The target was a bacterial DUF1844 domain-containing protein.

Target sequence: MDNKPEQKHSILFTQLVMYFHSAAIQQMGKMPNPVTGKIERELDQASMSIDMLDMLKSKCKGNLSGEEDNFLGHVVSELKLNYVDEVNRKDDESSEAPEEDKAESDTKEQPSDNGEETSSN

Starting nanobody (the binder, numbered sequentially along its chain): QVQLVESGGGLVRTGGSLRLSCAASGSISSIFFWKWYRQAPGLQREWIATIRGDGSAYYASSVEGRFTGSRENEETVYLYLNNLEPEDTAVYYCEVFGGSSYTSYWGQGTQVTVSS

In silico complex, binder last:
Amino acid sequence: MDNKPEQKHSILFTQLVMYFHSAAIQQMGKMPNPVTGKIERELDQASMSIDMLDMLKSKCKGNLSGEEDNFLGHVVSELKLNYVDEVNRKDDESSEAPEEDKAESDTKEQPSDNGEETSSN
Amino acid sequence: QVQLVESGGGLVRTGGSLRLSCAASGSISSIFFWKWYRQAPGLQREWIATIRGDGSAYYASSVEGRFTGSRENEETVYLYLNNLEPEDTAVYYCEVFGGSSYTSYWGQGTQVTVSS
């Protein structure tokens, strides 16, 4: 209440953490890319997103409120669990229907990697 | 004090379906995740599904395509179990992560038994 910058930073911190959570889940292929509508599985990118949150946890040690620490810890733990599950998934692609429906447009003409990312995002 | 109550378990034959529910017995502000786990006798607890505050859901590879999670409202979620197999026999638990202290709340579990 009396510490408005601290309250604002806590909200921004939570939003930043959820941004990377959403990115990691999408990159694991557990949710479709909201721009392309396709399942796009990039486990190396998911690992990087998780590593960024792990780095944040390390760099912020001693400077988080109890709530912020609980939140970040919970998110990192859950993402690591999901990552292990995806790495151990049997390579049976018959269940990837949304990805298959859009595979051509995924690799496609469209420049999800054209620096802008907005084409694929 | 908030309590979670799972329900909907029971005995069902292979190939059958069940709907589990998890209801909070009090208001929890700012729920980030509802999660479902199961624990078969003699095994460690296994995560199987997460439903996010925005209603989106994702699943463990072992149940993907057969189980569907959905949010009914701010205090109740469902887990639809389809095409059940004997290996799905377990106690199913619900966890909620959230509230003002960003903590976990757990239910007591509901037994699902799948017979041949």
């Amino acid at each position: 209440m009396d510490n408005k910058p601290e309250q604002k930073h806590s909200i921004l911190f939570t939003q930043l953490v959820m941004y990377f959570h959403s990115a990691a889940i999408q990159q694991m292929g557990k949710m479709p890319n909201p721009v392309t509508g396709k399942i796009e599985r990039e486990l190396d990118q998911a690992s990087m997103s998780i590593d960024m949150l792990d780095m944040l946890k390390s760099k912020c040690k001693g400077n988080l409120s109890g709530e912020e620490d609980n939140f970040l810890g919970h998110v990192v733990s859950e993402l690591k669990l999901n990552y292990v599950d995806e790495v151990n998934r049997k390579d049976d692609e018959s269940s990837e229907a949304p990805e298959e429906d859009k595979a051509e447009s995924d690799t496609k003409e469209q420049p999800s990697d054209n620096g802008e990312e907005t084409s694929s995002n | 004090q908030v309590q979670l109550v799972e329900s909907g378990g029971g005995l069902v034959r292979t190939g059958g379906s069940l709907r589990l529910s998890c209801a909070a017995s009090g208001s929890i502000s700012s729920i980030f995740f509802w999660k479902w786990y199961r624990q078969a006798p003699g095994l460690q607890r296994e995560w199987i599904a997460t439903i996010r505050g925005d209603g989106s859901a994702y699943y463990a590879s072992s149940v993907e395509g057969r189980f569907t999670g959905s949010r009914e409202n701010e205090e109740t979620v469902y887990l639809y179990l389809n095409n059940l197999e004997p290996e799905d026999t377990a106690v199913y638990y619900c966890e909620v992560f959230g509230g003002s202290s960003y903590t976990s709340y757990w239910g007591q579990g509901t037994q699902v038994t799948v017979s041949s």

All structures and effects on binding were computed rather than measured, and they may be mistaken.

## Trial 1: Y58->R and Y102->N

In the binder's CDR2, Y58 hydrogen-bonded to target H21 and E78 and packed against them and I25, K30, M31 and N82. Y102, in CDR3, lay against target E67 and F71. There was reason to expect that replacing both made binding much weaker. No reliable pose emerged, but losing two aromatic rings probably removed substantial packing.

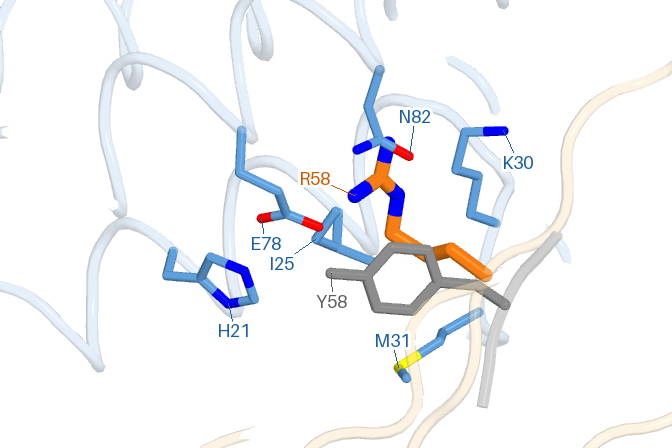
Y58->R on the parent's pose near target H21, I25 and E78, with the old side chain gray, the new one orange and target residues blue. Throughout, dashed lines are the polar contacts of just the one model drawn; the text follows the consensus of the predictions, so the two can differ.

## Trial 2: T50->Y and S56->T

Both positions lay in CDR2, where T50 hydrogen-bonded to target E78 and S56 touched target M31. With these mutations installed, the nanobody was predicted to be a far inferior binder. It could not be placed with confidence. Tyrosine may have been too bulky for the space beside E78.

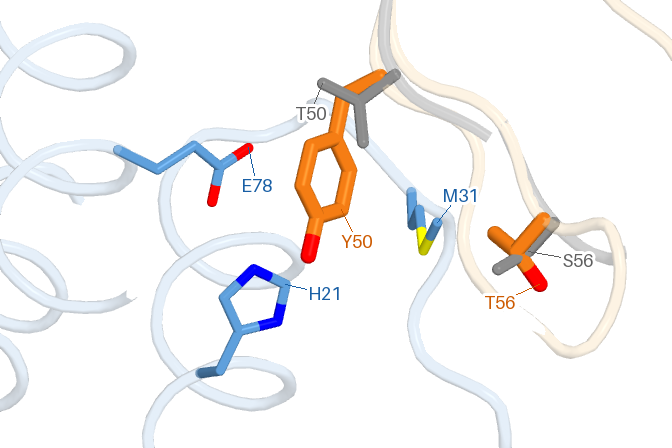
T50->Y and S56->T on the parent's pose, with target H21, M31 and E78.

## Trial 3: Y58->H and Y102->S

The same two tyrosines were replaced, Y58 from around target H21 and E78, and Y102 from target E67 and F71. Under these mutations, predicted affinity went down sharply. The pose was again uncertain. Histidine retained a ring but plausibly lacked tyrosine's reach, while serine offered little packing surface.

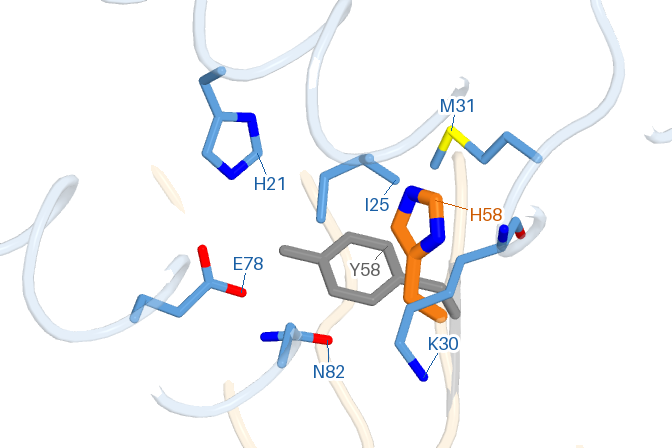
Y58->H on the parent's pose, among target H21, I25, K30, M31, E78 and N82.

## Trial 4: F32->I and Y59->E

F32, in CDR1, packed against target T14 and F71, and Y59, in CDR2, hydrogen-bonded through its backbone to target K30. The predicted outcome was a gain in binding, and this variant became the parent.

I32 kept F71 and exchanged T14 for M18, while E59 only grazed target K30 and D85. Binder W47 reached target D85 and binder Y102 reached T14, although binder Y58 stopped packing on E78. The smaller, branched isoleucine may have fitted the hydrophobic patch better, but its effect was not separated from that of E59.

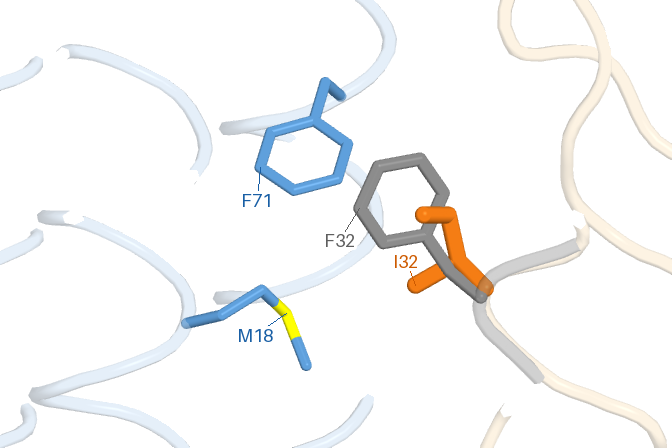
F32->I beside target M18 and F71, with the old binder laid onto the new pose.

## Trial 5: I32->F and R52->Y

I32 rested on target M18 and F71, while R52, in CDR2, packed on target H21 and hydrogen-bonded to S22. Our model estimated that the pair greatly diminished binding. No dependable pose was found. A rigid tyrosine might not reproduce the flexible reach of arginine toward S22.

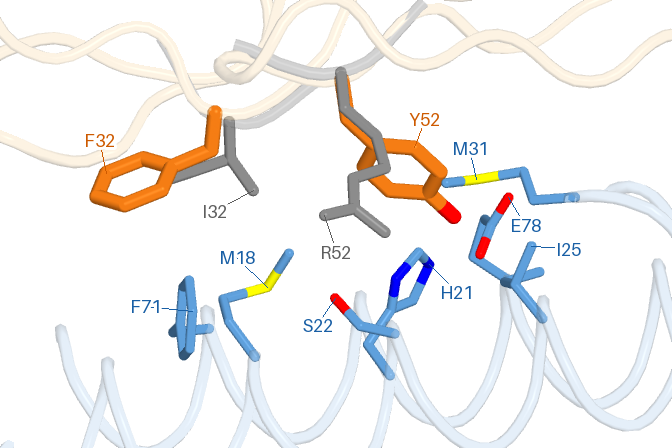
R52->Y and I32->F on the parent's pose, near target M18, H21, S22 and F71.

## Trial 6: R52->L and T103->G

R52, the partner of target H21 and S22, was mutated along with T103, a CDR3 residue with no lasting target contact. There was reason to expect much weaker binding. The complex could not be modelled confidently. Leucine's side chain cannot hydrogen-bond to S22, and glycine may also have loosened CDR3.

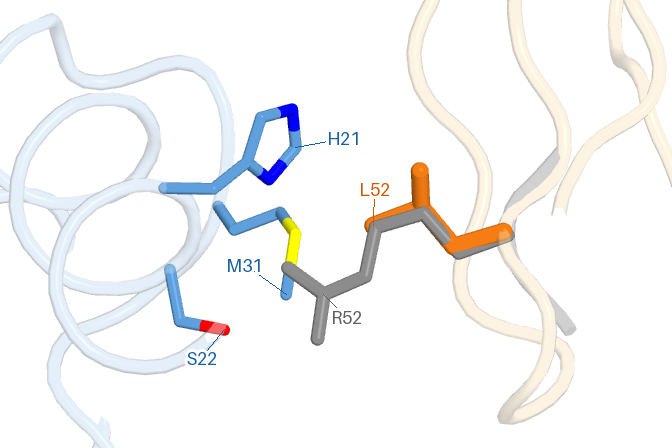
R52->L on the parent's pose, with target H21, S22 and M31.

## Trial 7: R52->S and S101->G

R52 contacted target H21 and S22, and the backbone of S101, in CDR3, hydrogen-bonded to target N70. With serine and glycine installed, the binder was predicted to be far inferior.

S52 scarcely reached H21, and G101 merely brushed target E67 and N70. Binder K35 gained a salt bridge to target E78, but binder W47 lost target L81 and D85. Serine was probably too short to stand in for arginine, and the bond to N70 had gone too.

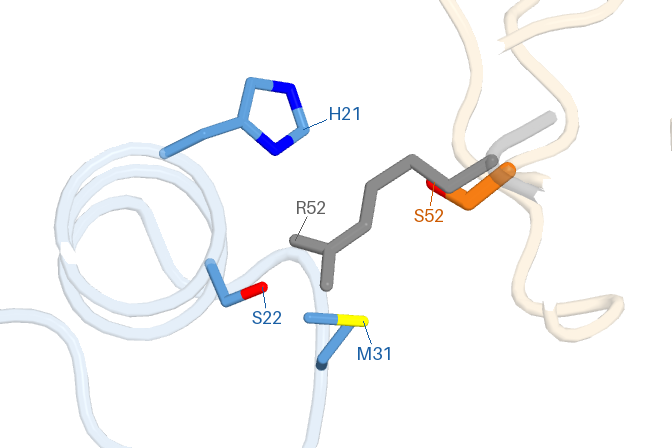
R52->S beside target H21, S22 and M31.

## Trial 8: R52->K and Y58->F

Both CDR2 residues packed on target H21, with R52 also hydrogen-bonding to target S22, and Y58 to H21 and E78. Under these conservative mutations, computed affinity fell steeply. No trustworthy pose resulted. Since the positive charge and aromatic ring remained, the result suggested a need for arginine's guanidinium group, tyrosine's hydroxyl, or both.

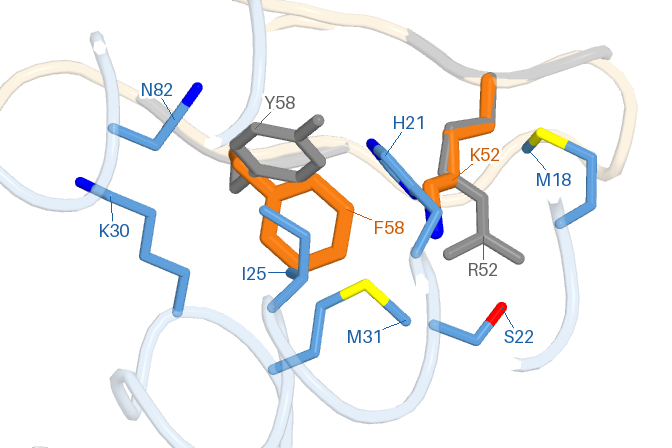
Y58->F and R52->K on the parent's pose, near target H21, S22, I25 and K30.

## Trial 9: S100->H and Y102->R

In CDR3, S100 made only glancing contact with target E67, while Y102 packed on target T14, E67 and F71. The predicted outcome was a loss of binding.

The binder adopted a different pose, with H100 against target M18. R102 kept the tyrosine's packing partners, hydrogen-bonded to target S10 and T14, and formed a salt bridge with E67. These favorable-looking contacts did not explain the loss, which may have come from the repositioning.

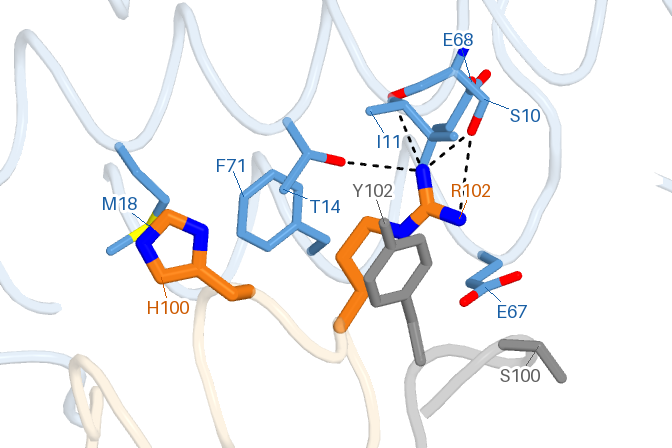
Y102->R and S100->H with target S10, T14, M18, E67 and F71.

## Trial 10: R52->K and F97->L

R52 engaged target H21 and S22, and F97, in CDR3, lay against target F71 and H74. Our model estimated that these mutations strongly diminished binding.

The pose shifted. K52 kept the bond to S22 but lost H21, and L97 retained only F71. Binder F33 also lost target H21 and H74. A hydrogen bond to S22 thus seemed insufficient, perhaps because lysine lacks arginine's flat surface for packing against histidine.

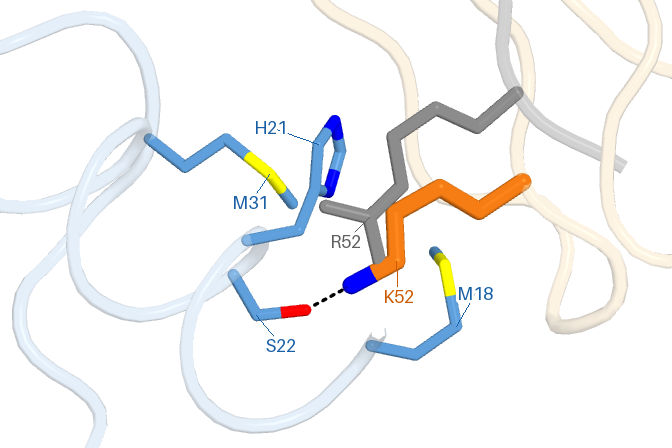
R52->K with target M18, H21, S22 and M31.

## Trial 11: I32->F and S100->P

I32 packed on target M18 and F71, and S100 skimmed target E67. There was reason to expect that this pair made binding weaker.

F32 returned to T14 and F71, and P100 remained marginal. Binder S101 lost its backbone bond to target N70, and binder Y102 lost T14, despite new salt bridges elsewhere. Proline may have distorted CDR3, or restoring phenylalanine may have undone the earlier gain.

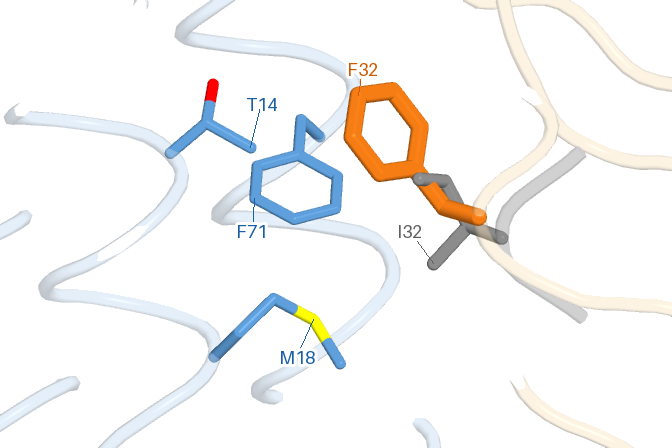
I32->F beside target T14, M18 and F71.

## Trial 12: S100->N and T103->S

S100 lay at the fringe of target E67, and T103 had no persistent partner. With both CDR3 mutations installed, the nanobody was predicted to be a roughly equivalent binder, and the parent was retained. Neither new residue added a contact, consistent with mild polar exchanges at the edge of the interface.

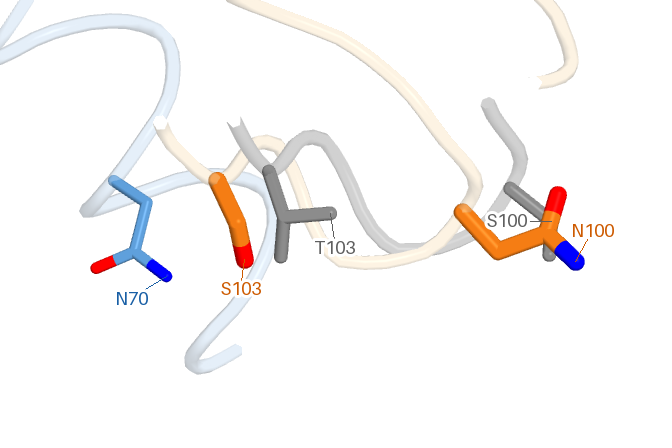
S100->N and T103->S near target N70.

## Trial 13: S56->Y and F97->T

S56 touched target M31, while F97 packed on target F71 and H74. Under these mutations, predicted affinity went up, and the variant became the parent.

In a shifted pose, Y56 packed on target I25 and M31 and hydrogen-bonded to the backbone of K30, while T97 kept only H74. Binder R52 added packing on target M18 and a hydrogen bond to H21, and binder T50 packed on E78. Meanwhile binder I32 lost M18, and binder F33 lost its contact and K35 its hydrogen bond with H74. Tyrosine plausibly suited a site offering both hydrophobic side chains and an exposed backbone, although the smaller T97 may have permitted the shift.

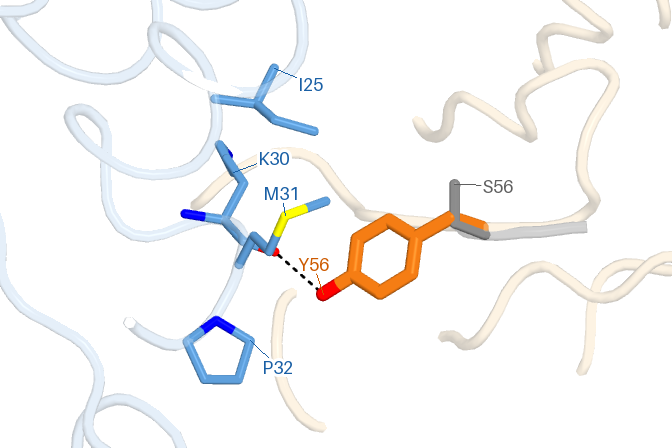
S56->Y with target I25, K30, M31 and P32, the old binder laid onto the new pose.

## Trial 14: S100->T and S104->L

These CDR3 serines lightly touched target E67 and H74, respectively. The predicted outcome was a large loss of binding.

T100 had no stable contact, and L104 still only grazed H74. The pose moved, bringing binder I32 and F33 onto target M18 but costing F33 its packing and T50 its hydrogen bond with target E78. The bulkier residues may have acted indirectly by reshaping CDR3.

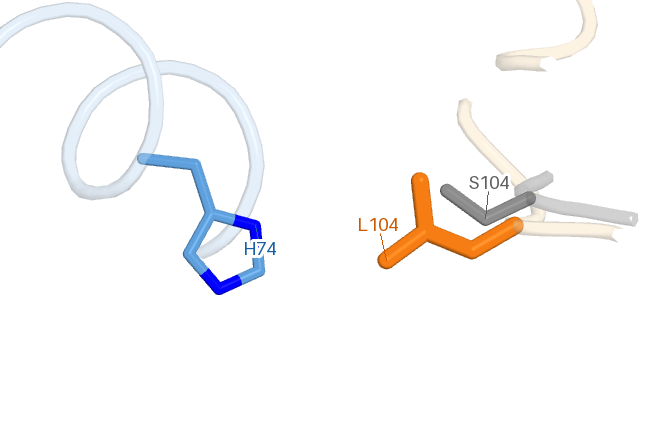
S104->L beside target H74, with the old binder laid onto the new pose.

## Trial 15: A57->P and E59->G

In CDR2, A57 had no regular target contact, and E59 now hydrogen-bonded through its backbone to target K30. Our model estimated that the pair left binding essentially unchanged, so the parent stayed. P57 made no steady contact and G59 preserved the bond, suggesting that the side chain at 59 mattered little.

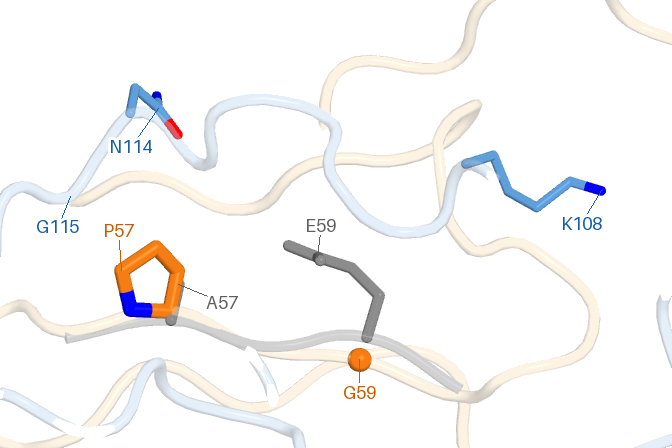
E59->G and A57->P, with target K108, N114 and G115.

## Trial 16: F33->Y and Y56->R

F33, in CDR1, packed against target H21, V75 and E78, while Y56 engaged target I25, K30 and M31. There was reason to expect far weaker binding from these mutations. No convincing pose was obtained. The added hydroxyl may have crowded position 33, and arginine would have placed a positive charge near target K30.

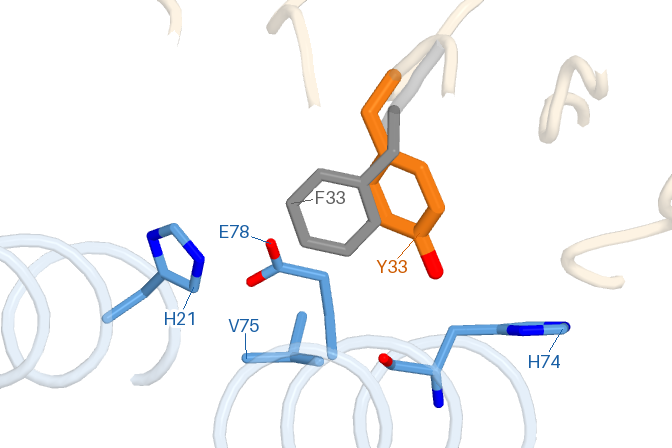
F33->Y on the parent's pose, with target H21, H74, V75 and E78.

## Trial 17: I32->F and R52->M

I32 touched target F71, and R52 packed on target M18 and H21 and hydrogen-bonded to H21 and S22. With both mutations installed, the binder was predicted to be markedly inferior.

The pose shifted, and F32 spread across target T14, M18 and F71. M52 kept only its packing on H21, and binder F33 and T50 stopped packing on E78. The extra hydrophobic contact apparently could not replace arginine's hydrogen bonds.

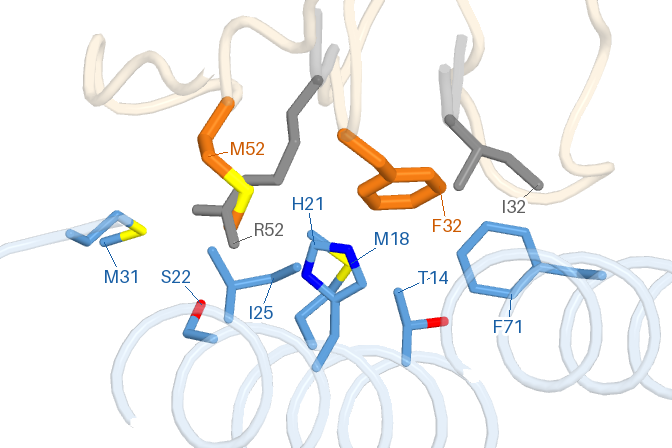
R52->M and I32->F near target T14, M18, H21, S22 and F71.

## What the predictions favored

The best design came from trial 13 and carried F32->I, S56->Y, Y59->E and F97->T. It had a confidently modelled interface and was predicted to bind far better than the starting nanobody.

Final sequence: QVQLVESGGGLVRTGGSLRLSCAASGSISSIIFWKWYRQAPGLQREWIATIRGDGYAYEASSVEGRFTGSRENEETVYLYLNNLEPEDTAVYYCEVTGGSSYTSYWGQGTQVTVSS

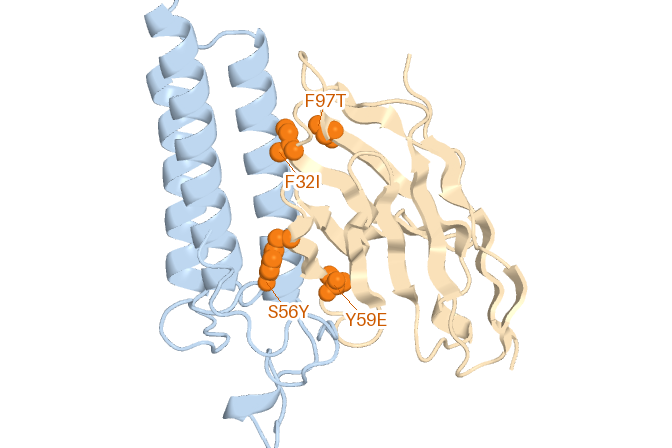
The final complex, with the target pale blue, the binder pale orange and the side chains that differ from the start as orange spheres.

Because mutations came in pairs, preferences at single positions remained inferences. The predictions favored a CDR2 that combined packing with hydrogen bonding: arginine at 52 for target M18, H21 and S22, tyrosine at 58 for H21 and E78, a small threonine at 50 for E78, and tyrosine at 56 for I25, K30 and M31. Every variant that replaced R52 or Y58 fared far worse, even with lysine or phenylalanine.

Around this core, the models favored isoleucine at binder position 32 and tyrosine at 102 against target F71, phenylalanine at 33 against V75, and threonine at 97 beside H74. Framework residues W47, S61 and E64, never varied, covered target L81, N82, D85 and R89. Binder positions 57 and 59 appeared tolerant, and 100 and 103 accepted mild polar exchanges. The predictions argued against bulk at 50, against other changes to the CDR3 stretch from 100 to 104, and against gaining peripheral contacts at the expense of those around target H21 and E78.